Biochemist: The target is a DUF1573 domain-containing protein from Cytophagales: MKKLILIFAMAFTAFAVQAQNETEKATTEKEEVKGPVITFDETEKDFGEITQGTKVEHTFKFTNTGTEVLRISNVAATCGCTVPKWPKEPVAPGKTGEIKVSFNSAGKMGKQRSVVRIYSNASEPIEKVTLISNVTKSGK

The starting antibody Fv, numbered sequentially along its heavy chain (HC) and its light chain (LC), is: VH: QVQLVQSGAEVKKPGASVKVSCKASGYTFTKYDINWVRQAPGQGLEWMGEINPKEGNAYYDEKFQGRVTMTRDTSISTAYMELSRLRSDDTAVYYCARPAGPNEMDFAYWGQGTTVTVSS VL: DIQMTQSPSFLSASVGDRVTITCRASQSIFDPLAWYQQKPEKAPKRLIYKASTLQSGVPSRFSGSGSGTEFTLTISSLQPEDFATYYCQQGWDEPLTFGQGTKLEIK

Co-folded model of the target and the binder:
Amino acid sequence: MKKLILIFAMAFTAFAVQAQNETEKATTEKEEVKGPVITFDETEKDFGEITQGTKVEHTFKFTNTGTEVLRISNVAATCGCTVPKWPKEPVAPGKTGEIKVSFNSAGKMGKQRSVVRIYSNASEPIEKVTLISNVTKSGK
Amino acid sequence: QVQLVQSGAEVKKPGASVKVSCKASGYTFTKYDINWVRQAPGQGLEWMGEINPKEGNAYYDEKFQGRVTMTRDTSISTAYMELSRLRSDDTAVYYCARPAGPNEMDFAYWGQGTTVTVSS
Amino acid sequence: DIQMTQSPSFLSASVGDRVTITCRASQSIFDPLAWYQQKPEKAPKRLIYKASTLQSGVPSRFSGSGSGTEFTLTISSLQPEDFATYYCQQGWDEPLTFGQGTKLEIK
Repeated sequence: MKKLILIFAMAFTAFAVQAQNETEKATTEKEEVKGPVITFDETEKDFGEITQGTKVEHTFKFTNTGTEVLRISNVAATCGCTVPKWPKEPVAPGKTGEIKVSFNSAGKMGKQRSVVRIYSNASEPIEKVTLISNVTKSGK
Repeated sequence: QVQLVQSGAEVKKPGASVKVSCKASGYTFTKYDINWVRQAPGQGLEWMGEINPKEGNAYYDEKFQGRVTMTRDTSISTAYMELSRLRSDDTAVYYCARPAGPNEMDFAYWGQGTTVTVSS
Repeated sequence: DIQMTQSPSFLSASVGDRVTITCRASQSIFDPLAWYQQKPEKAPKRLIYKASTLQSGVPSRFSGSGSGTEFTLTISSLQPEDFATYYCQQGWDEPLTFGQGTKLEIK
């Protein structure tokens, strides 16, 4: 009789352990991030060497990996860059967006690092992506 | 506690090189750019450049291009700035500095400074 | 390059005074403008960032304002520990640049 009770108690302990494992699994699935989160596929684009006067473009793709709706309020770029396209509409959790950036190398020479800032309601309210190039007179 | 601890004072002759170290602690070294800023005696602050410690890419003010090299060793969380072909007007205090956030381009944390004196 | 010009270069004031320091950028910047305080033989200390955001632990008598090309640091009631040199710095475009400094001395 006592040995059967111990086997039954061990079986209950095994089920409790499985419930604890599910709790750990749920904790792992619950990211620590709250609010909107912008996660870019890449944050830098290196065009390599480009001939002065060339206009180059790149599209930075991102996902809202947070738990709330993302609203981008502005996208601002340093001299020589334009941002002709960025999401004006809200980006729901799990959904994607794109930031299209162009760089005009006219009047530039040598190594260039152009910063594009994304302003939003995200947990990190200013995100940064960078365009890199080396501007030469010709085909270097 | 974020800390940036720099190497000690240096006295150099014109034409020599100097290498200043900046040991970081209290944070993930590869997450934040390290910037170098100098200050000549009685003068203002002058940005020299930055290094991305994850990738090792460095970017310099044009004034220092060709004379400055910024490096790092991620195994000891240390950044370095080397300035070559020293002149008397390179006499200054040299600071390493780090932003508060990885996307910021101003400096919440500063090393104590390293005095470099260049004299004949 | 974006040149930052501070005004005045030198300022003499008394404890309790309201003090205003101006920083002008040679071209429009958005908001990455910081203010630093530096005391003799010390590293700079950030007071204000993003033009108007007060650094944690900095007294509320310090405030920043401005946008575009003109920015202001204000000390609403000067204290003995506020006598120092103040620098603005733009973080908009590389090379990152500082104003020439404003030395604030006791009258």

Structural biologist: Every structure and outcome here is a computed prediction, with no lab measurement behind it.

Biochemist: Is it true that HC D33->Y binds more poorly than the starting sequence?

Structural biologist: Yes, it is predicted to. HC D33, in CDR-H1, only grazes target R113, and with tyrosine there is no reliable pose to inspect. Losing a negative charge near an arginine may matter, as may the added bulk. The starting design remains the parent sequence.

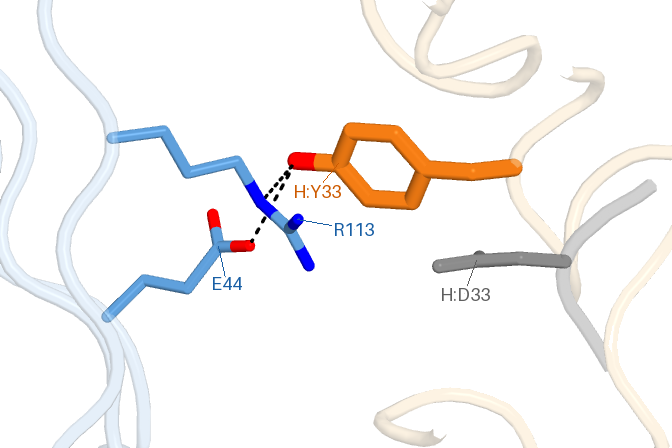
HC D33->Y is shown with the old side chain in gray, the new one in orange, and target E44 and R113 in blue. Each close-up shows one of several predicted models, with close polar atoms joined by dashes; the text goes by what most predictions agree on, which may be fewer bonds.

Biochemist: If HC Y59->H were made, would it lose grip on the target?

Structural biologist: No, its modelled grip stays about the same. This CDR-H2 tyrosine rests against target R113. Histidine keeps that packing and adds a hydrogen bond to R113 without evident benefit, which suggests that either ring can serve. The parent sequence keeps tyrosine.

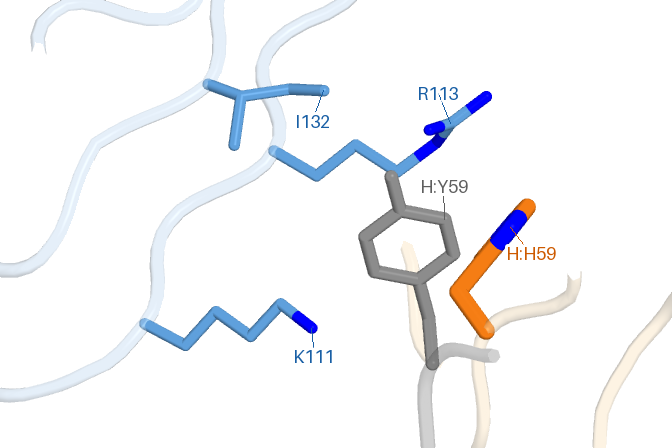
HC Y59->H is shown with target K111, R113 and I132.

Biochemist: How is binding affected by HC M105->W?

Structural biologist: Negatively, in the prediction. HC M105, in CDR-H3, lightly brushes target R113, V115, R117 and K128. The tryptophan design cannot be placed with confidence, so I can only infer that a large, rigid ring fits less readily than flexible methionine. Methionine stays.

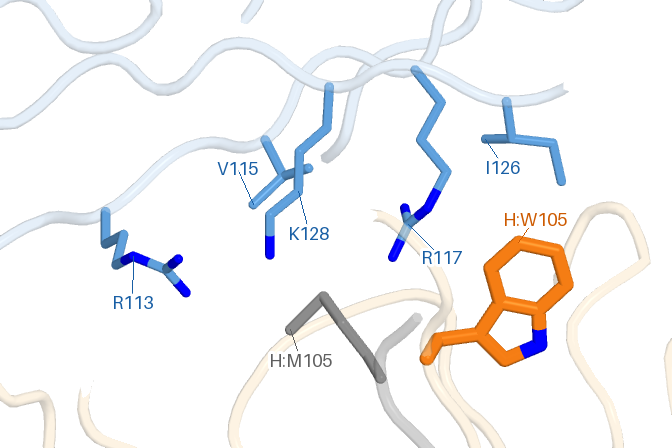
HC M105->W appears with target R113, V115, R117, I126 and K128.

Biochemist: If we swap in HC A58->R, does the binder hold on any differently?

Structural biologist: Yes, its predicted hold weakens. HC A58, in CDR-H2, makes only marginal contact with target K111. A positive charge near that lysine could be unfavorable, but the arginine design gives no dependable pose to support the idea. The mutation is dropped.

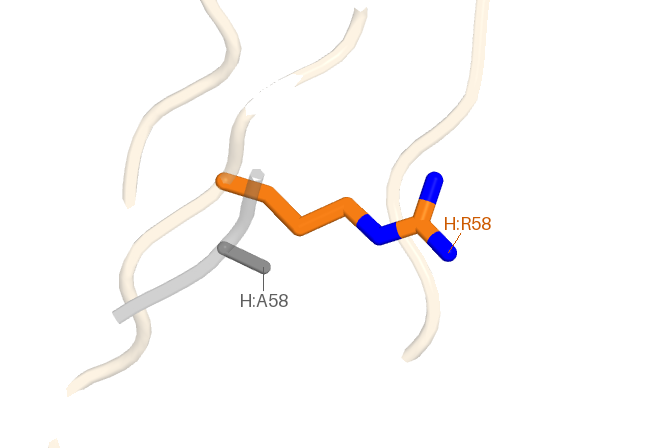
HC A58->R is shown with no target residue close enough to be drawn.

Biochemist: Is HC Y59->A expected to increase affinity?

Structural biologist: No, a decrease is expected. Alanine removes the ring that lies against target R113, and the resulting pose is uncertain. Since histidine is tolerated, a flat surface against the arginine may be what counts. Tyrosine is retained.

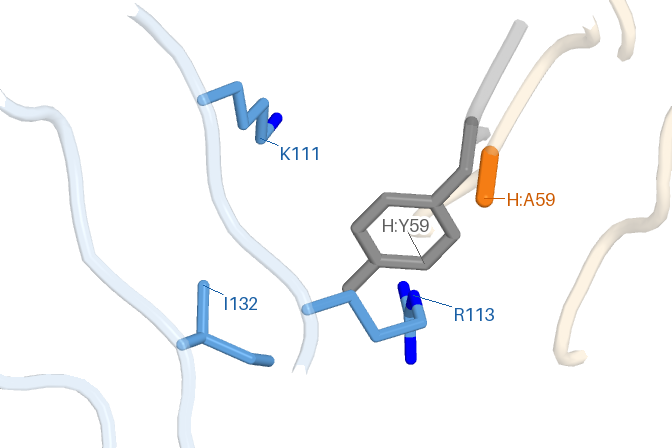
HC Y59->A appears with target K111, R113 and I132.

Biochemist: Does HC E55->S bind more poorly than the parent sequence?

Structural biologist: No, it is predicted to bind far more strongly. HC E55, in CDR-H2, has no consistent partner, whereas serine hydrogen-bonds to target E44. Plausibly, a small hydroxyl suits this spot where a second carboxylate would be repelled.

Contacts shift elsewhere too. HC N103 gains a hydrogen bond to the backbone of target K128, HC M105 settles against that lysine, and LC E94 gains packing with target R113. LC D31 loses its hydrogen bond to target Y119, and LC W92 its contact with target A76. This design becomes the parent sequence.

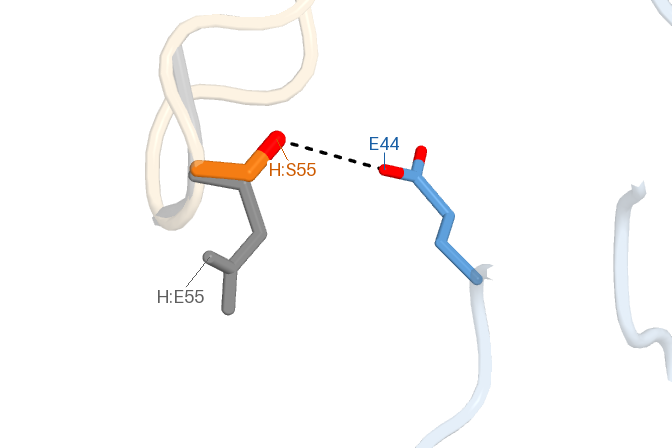
HC E55->S is shown with target E44, the old binder laid onto the new pose.

Biochemist: Would LC E94->Y loosen the binder's grip?

Structural biologist: No, the computed grip tightens. LC E94, in CDR-L3, lies against target R113 and forms a salt bridge with it. Tyrosine gives up the charge but packs against both R113 and target V115, and covering that partly nonpolar surface may be worth more.

The gain comes despite losing a salt bridge between HC D33 and target R113, along with hydrogen bonds from HC S55 and HC N57 to target E44. The mutation is carried forward with HC E55->S.

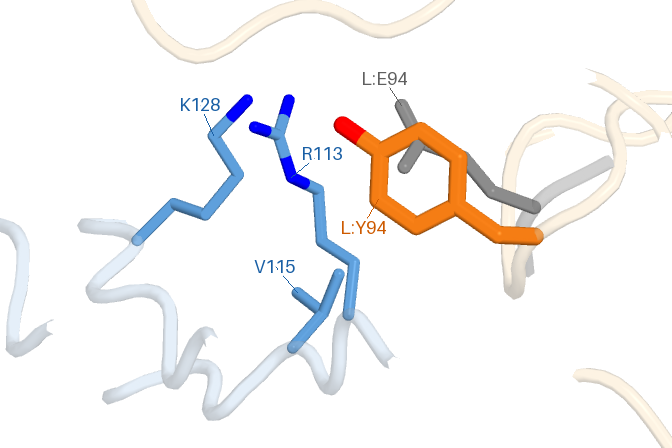
LC E94->Y is shown with target R113, V115 and K128.

Biochemist: What does HC N103->H do to binding?

Structural biologist: It lowers predicted binding. HC N103, in CDR-H3, packs against target E127 and K128, hydrogen-bonding to E127 and to the K128 backbone. Histidine preserves all of this except the backbone bond, so the compact amide probably has the better geometry for reaching this strand. Asparagine stays.

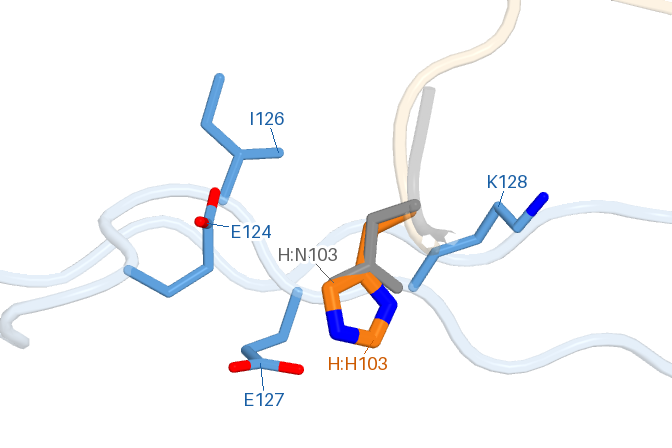
HC N103->H appears with target E124, I126, E127 and K128.

Biochemist: With HC Y59->E swapped in, does the hold change?

Structural biologist: Yes, the modelled hold is far weaker. In the current parent sequence, HC Y59 spans target K111, Q112 and R113, while glutamate reaches only R113 and forms no salt bridge. Also lost are the HC E50 salt bridge to target R113, the HC N52 hydrogen bond to target E44, and the HC N103 bond to the target K128 backbone.

HC N103 bonds to the target I126 backbone instead, HC P102 meets target E124, and LC D31 bonds to target Y119, but these apparently do not compensate. Even beside basic residues, an acid seems a poor substitute for the ring, and it is not kept.

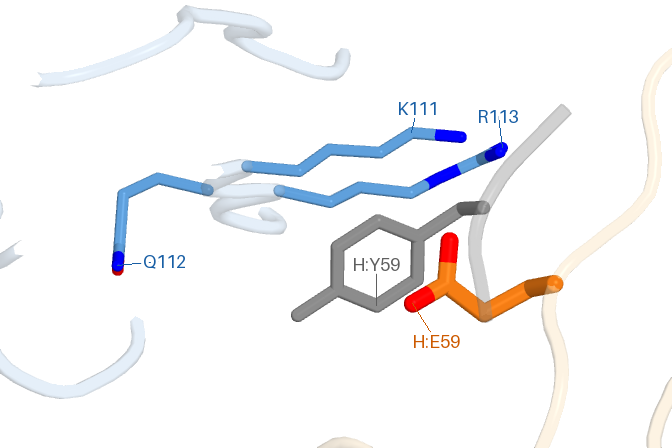
HC Y59->E is shown with target K111, Q112 and R113.

Biochemist: Should we expect higher affinity from HC A58->Y?

Structural biologist: No, little change is expected. HC A58 now hydrogen-bonds to target K111 through its backbone, and tyrosine replaces that bond with packing against the same lysine. The trade looks roughly even, and it suggests that size alone does not explain the arginine result. The parent sequence keeps alanine.

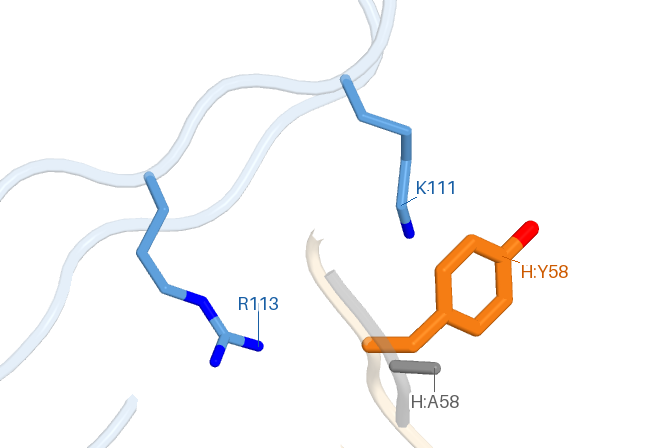
HC A58->Y appears with target K111 and R113.

Biochemist: Is HC Y59->S a poorer binder than the parent sequence?

Structural biologist: Yes, according to the prediction. The tyrosine's packing across target K111, Q112 and R113 shrinks to a glancing contact with R113. Together with the alanine and glutamate results, this points to a need for the ring, which a hydroxyl alone cannot meet. Tyrosine stays.

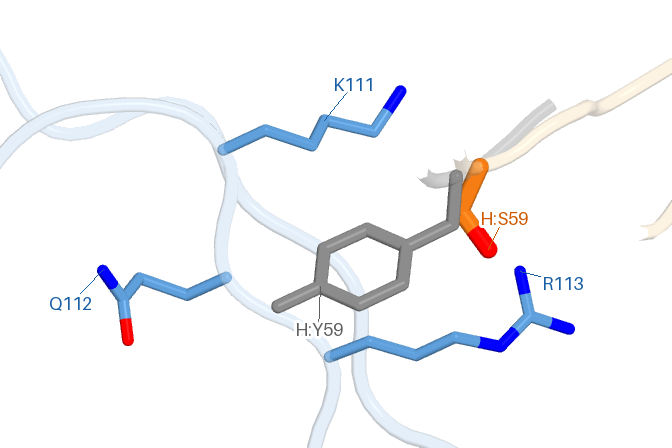
HC Y59->S is shown with target K111, Q112 and R113.

Biochemist: If LC P32->F were made, would the grip slacken?

Structural biologist: No, it is predicted to tighten. LC P32, in CDR-L1, hardly reaches target R117, whereas phenylalanine packs against it. An aromatic face can lie along an arginine's flat guanidinium group or its aliphatic stem, which may account for the gain. HC S55 also recovers its hydrogen bond to target E44. This design is the new parent sequence.

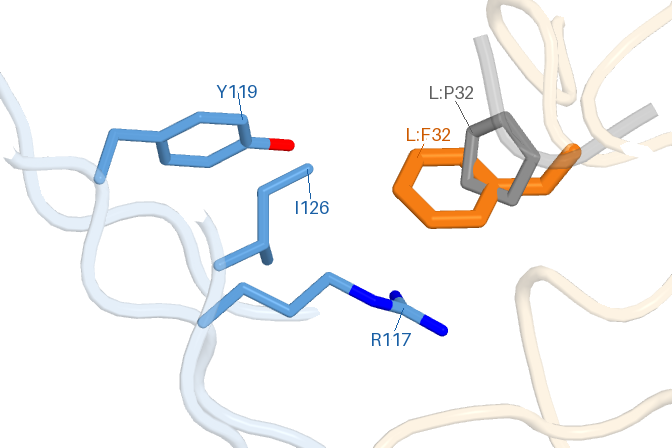
LC P32->F appears with target R117, Y119 and I126.

Biochemist: How does binding respond to HC N52->E?

Structural biologist: Negatively, as modelled. HC N52, in CDR-H2, donates a hydrogen bond to target E44. Glutamate instead puts a negative charge close to that carboxylate, so repulsion is the likely cause, consistent with the result at HC position 55. Asparagine is retained.

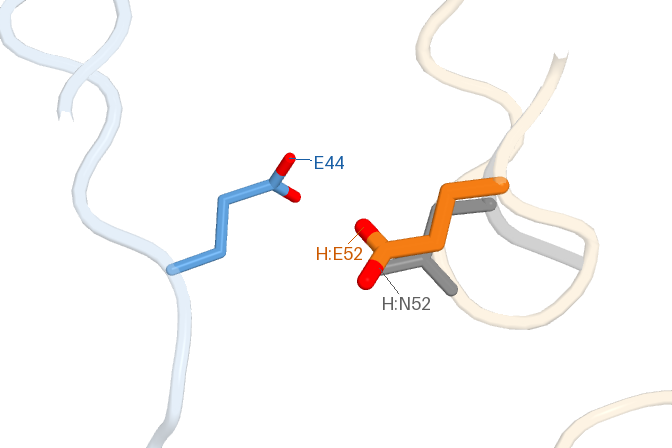
HC N52->E is shown with target E44.

Biochemist: If we swap in LC D93->N, is the hold any different?

Structural biologist: Not really; the predicted hold is much as before. LC D93, in CDR-L3, touches T78 in a target loop and hydrogen-bonds to it. Asparagine keeps the packing without the bond, so neither the charge nor that bond seems essential. The parent sequence is unchanged.

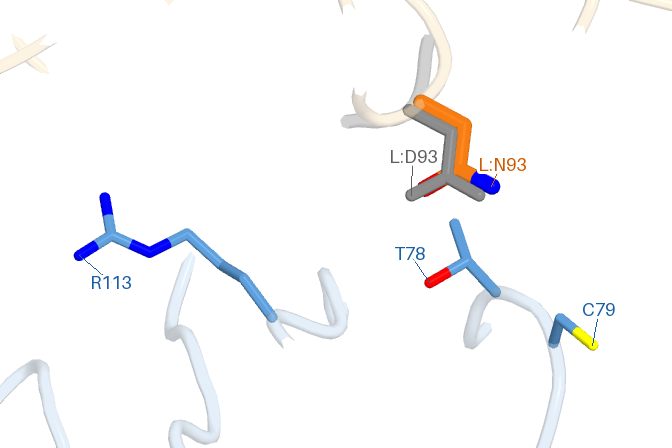
LC D93->N appears with target T78, C79 and R113.

Biochemist: Is LC F32->Y expected to raise affinity?

Structural biologist: No, it is expected to stay about level. Both rings lie against target R117, and the tyrosine hydroxyl adds a hydrogen bond to target Y119. That bond may only repay the cost of taking the hydroxyl out of water. Phenylalanine stays.

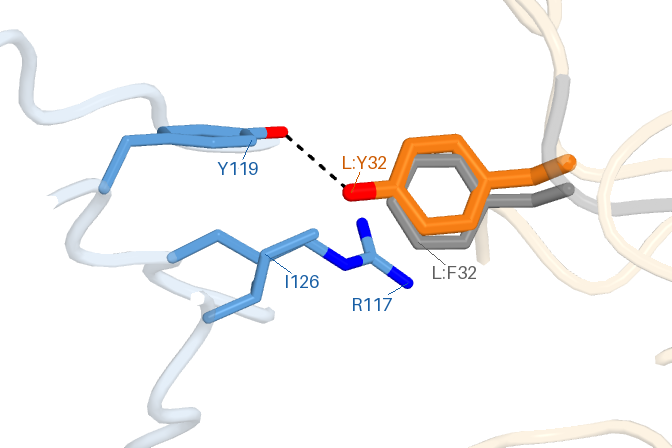
LC F32->Y is shown with target R117, Y119 and I126.

Biochemist: Does LC F32->D bind less well than the parent sequence?

Structural biologist: Yes, its computed binding is weaker. Aspartate trades the ring's packing against target R117 for a salt bridge with it. Since proline also falls short while tyrosine matches phenylalanine, I infer that this position benefits more from aromatic surface than from opposite charge. The mutation is dropped.

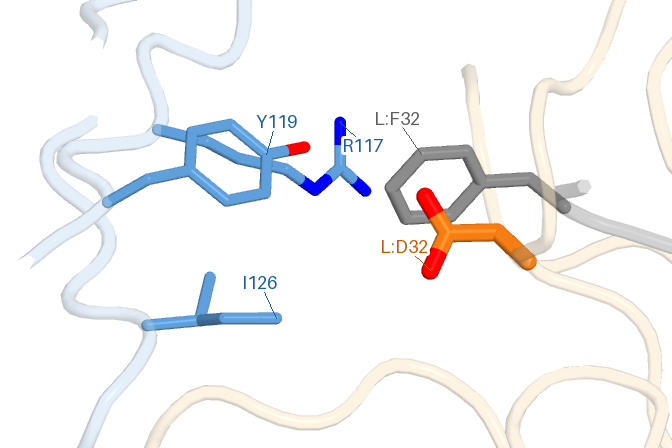
LC F32->D appears with target R117, Y119 and I126.

Biochemist: Which design ranks best overall?

Structural biologist: HC E55->S + LC E94->Y + LC P32->F, which is predicted to bind far better than the start and has a confidently modelled interface. Its sequence is: VH: QVQLVQSGAEVKKPGASVKVSCKASGYTFTKYDINWVRQAPGQGLEWMGEINPKSGNAYYDEKFQGRVTMTRDTSISTAYMELSRLRSDDTAVYYCARPAGPNEMDFAYWGQGTTVTVSS VL: DIQMTQSPSFLSASVGDRVTITCRASQSIFDFLAWYQQKPEKAPKRLIYKASTLQSGVPSRFSGSGSGTEFTLTISSLQPEDFATYYCQQGWDYPLTFGQGTKLEIK

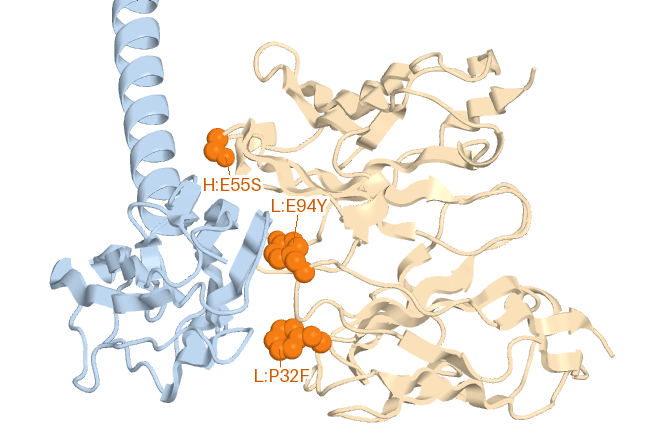
The whole final complex is shown with the target in pale blue, the binder in pale orange, and the side chains that differ from the start as orange spheres.

Biochemist: What does this target want from a binder?

Structural biologist: The predictions favor aromatic rings against the basic residues of its strands. HC Y59 covers target K111 and R113, LC Y94 covers target R113 and V115, and phenylalanine or tyrosine at LC 32 meets target R117. Histidine is comparable at HC 59, at least in the starting background.

They also favor compact, neutral hydrogen-bonding groups: HC N52 and HC S55 at target E44, and HC N103 at target E127 and the K128 backbone. Flexible HC M105 fits against target V115 and K128.

Other contacts belong to positions that are never varied, so their importance is untested. HC E50 forms a salt bridge with target R113, HC N57 meets target D46 and I132, and the backbones of LC G91 and LC W92 bond to target R117, with the tryptophan also lying against R117 and target T78. There is some latitude at HC 58, which accepts tyrosine, and LC 93, which accepts asparagine.

The predictions disfavor glutamate near target E44, small or acidic replacements for the rings at HC 59 and LC 32, and each of HC D33->Y, HC A58->R, HC N103->H and HC M105->W. Beside this target's arginines, an extra hydrogen bond brings no clear predicted gain, and a salt bridge fares worse than ring packing at both LC 32 and LC 94.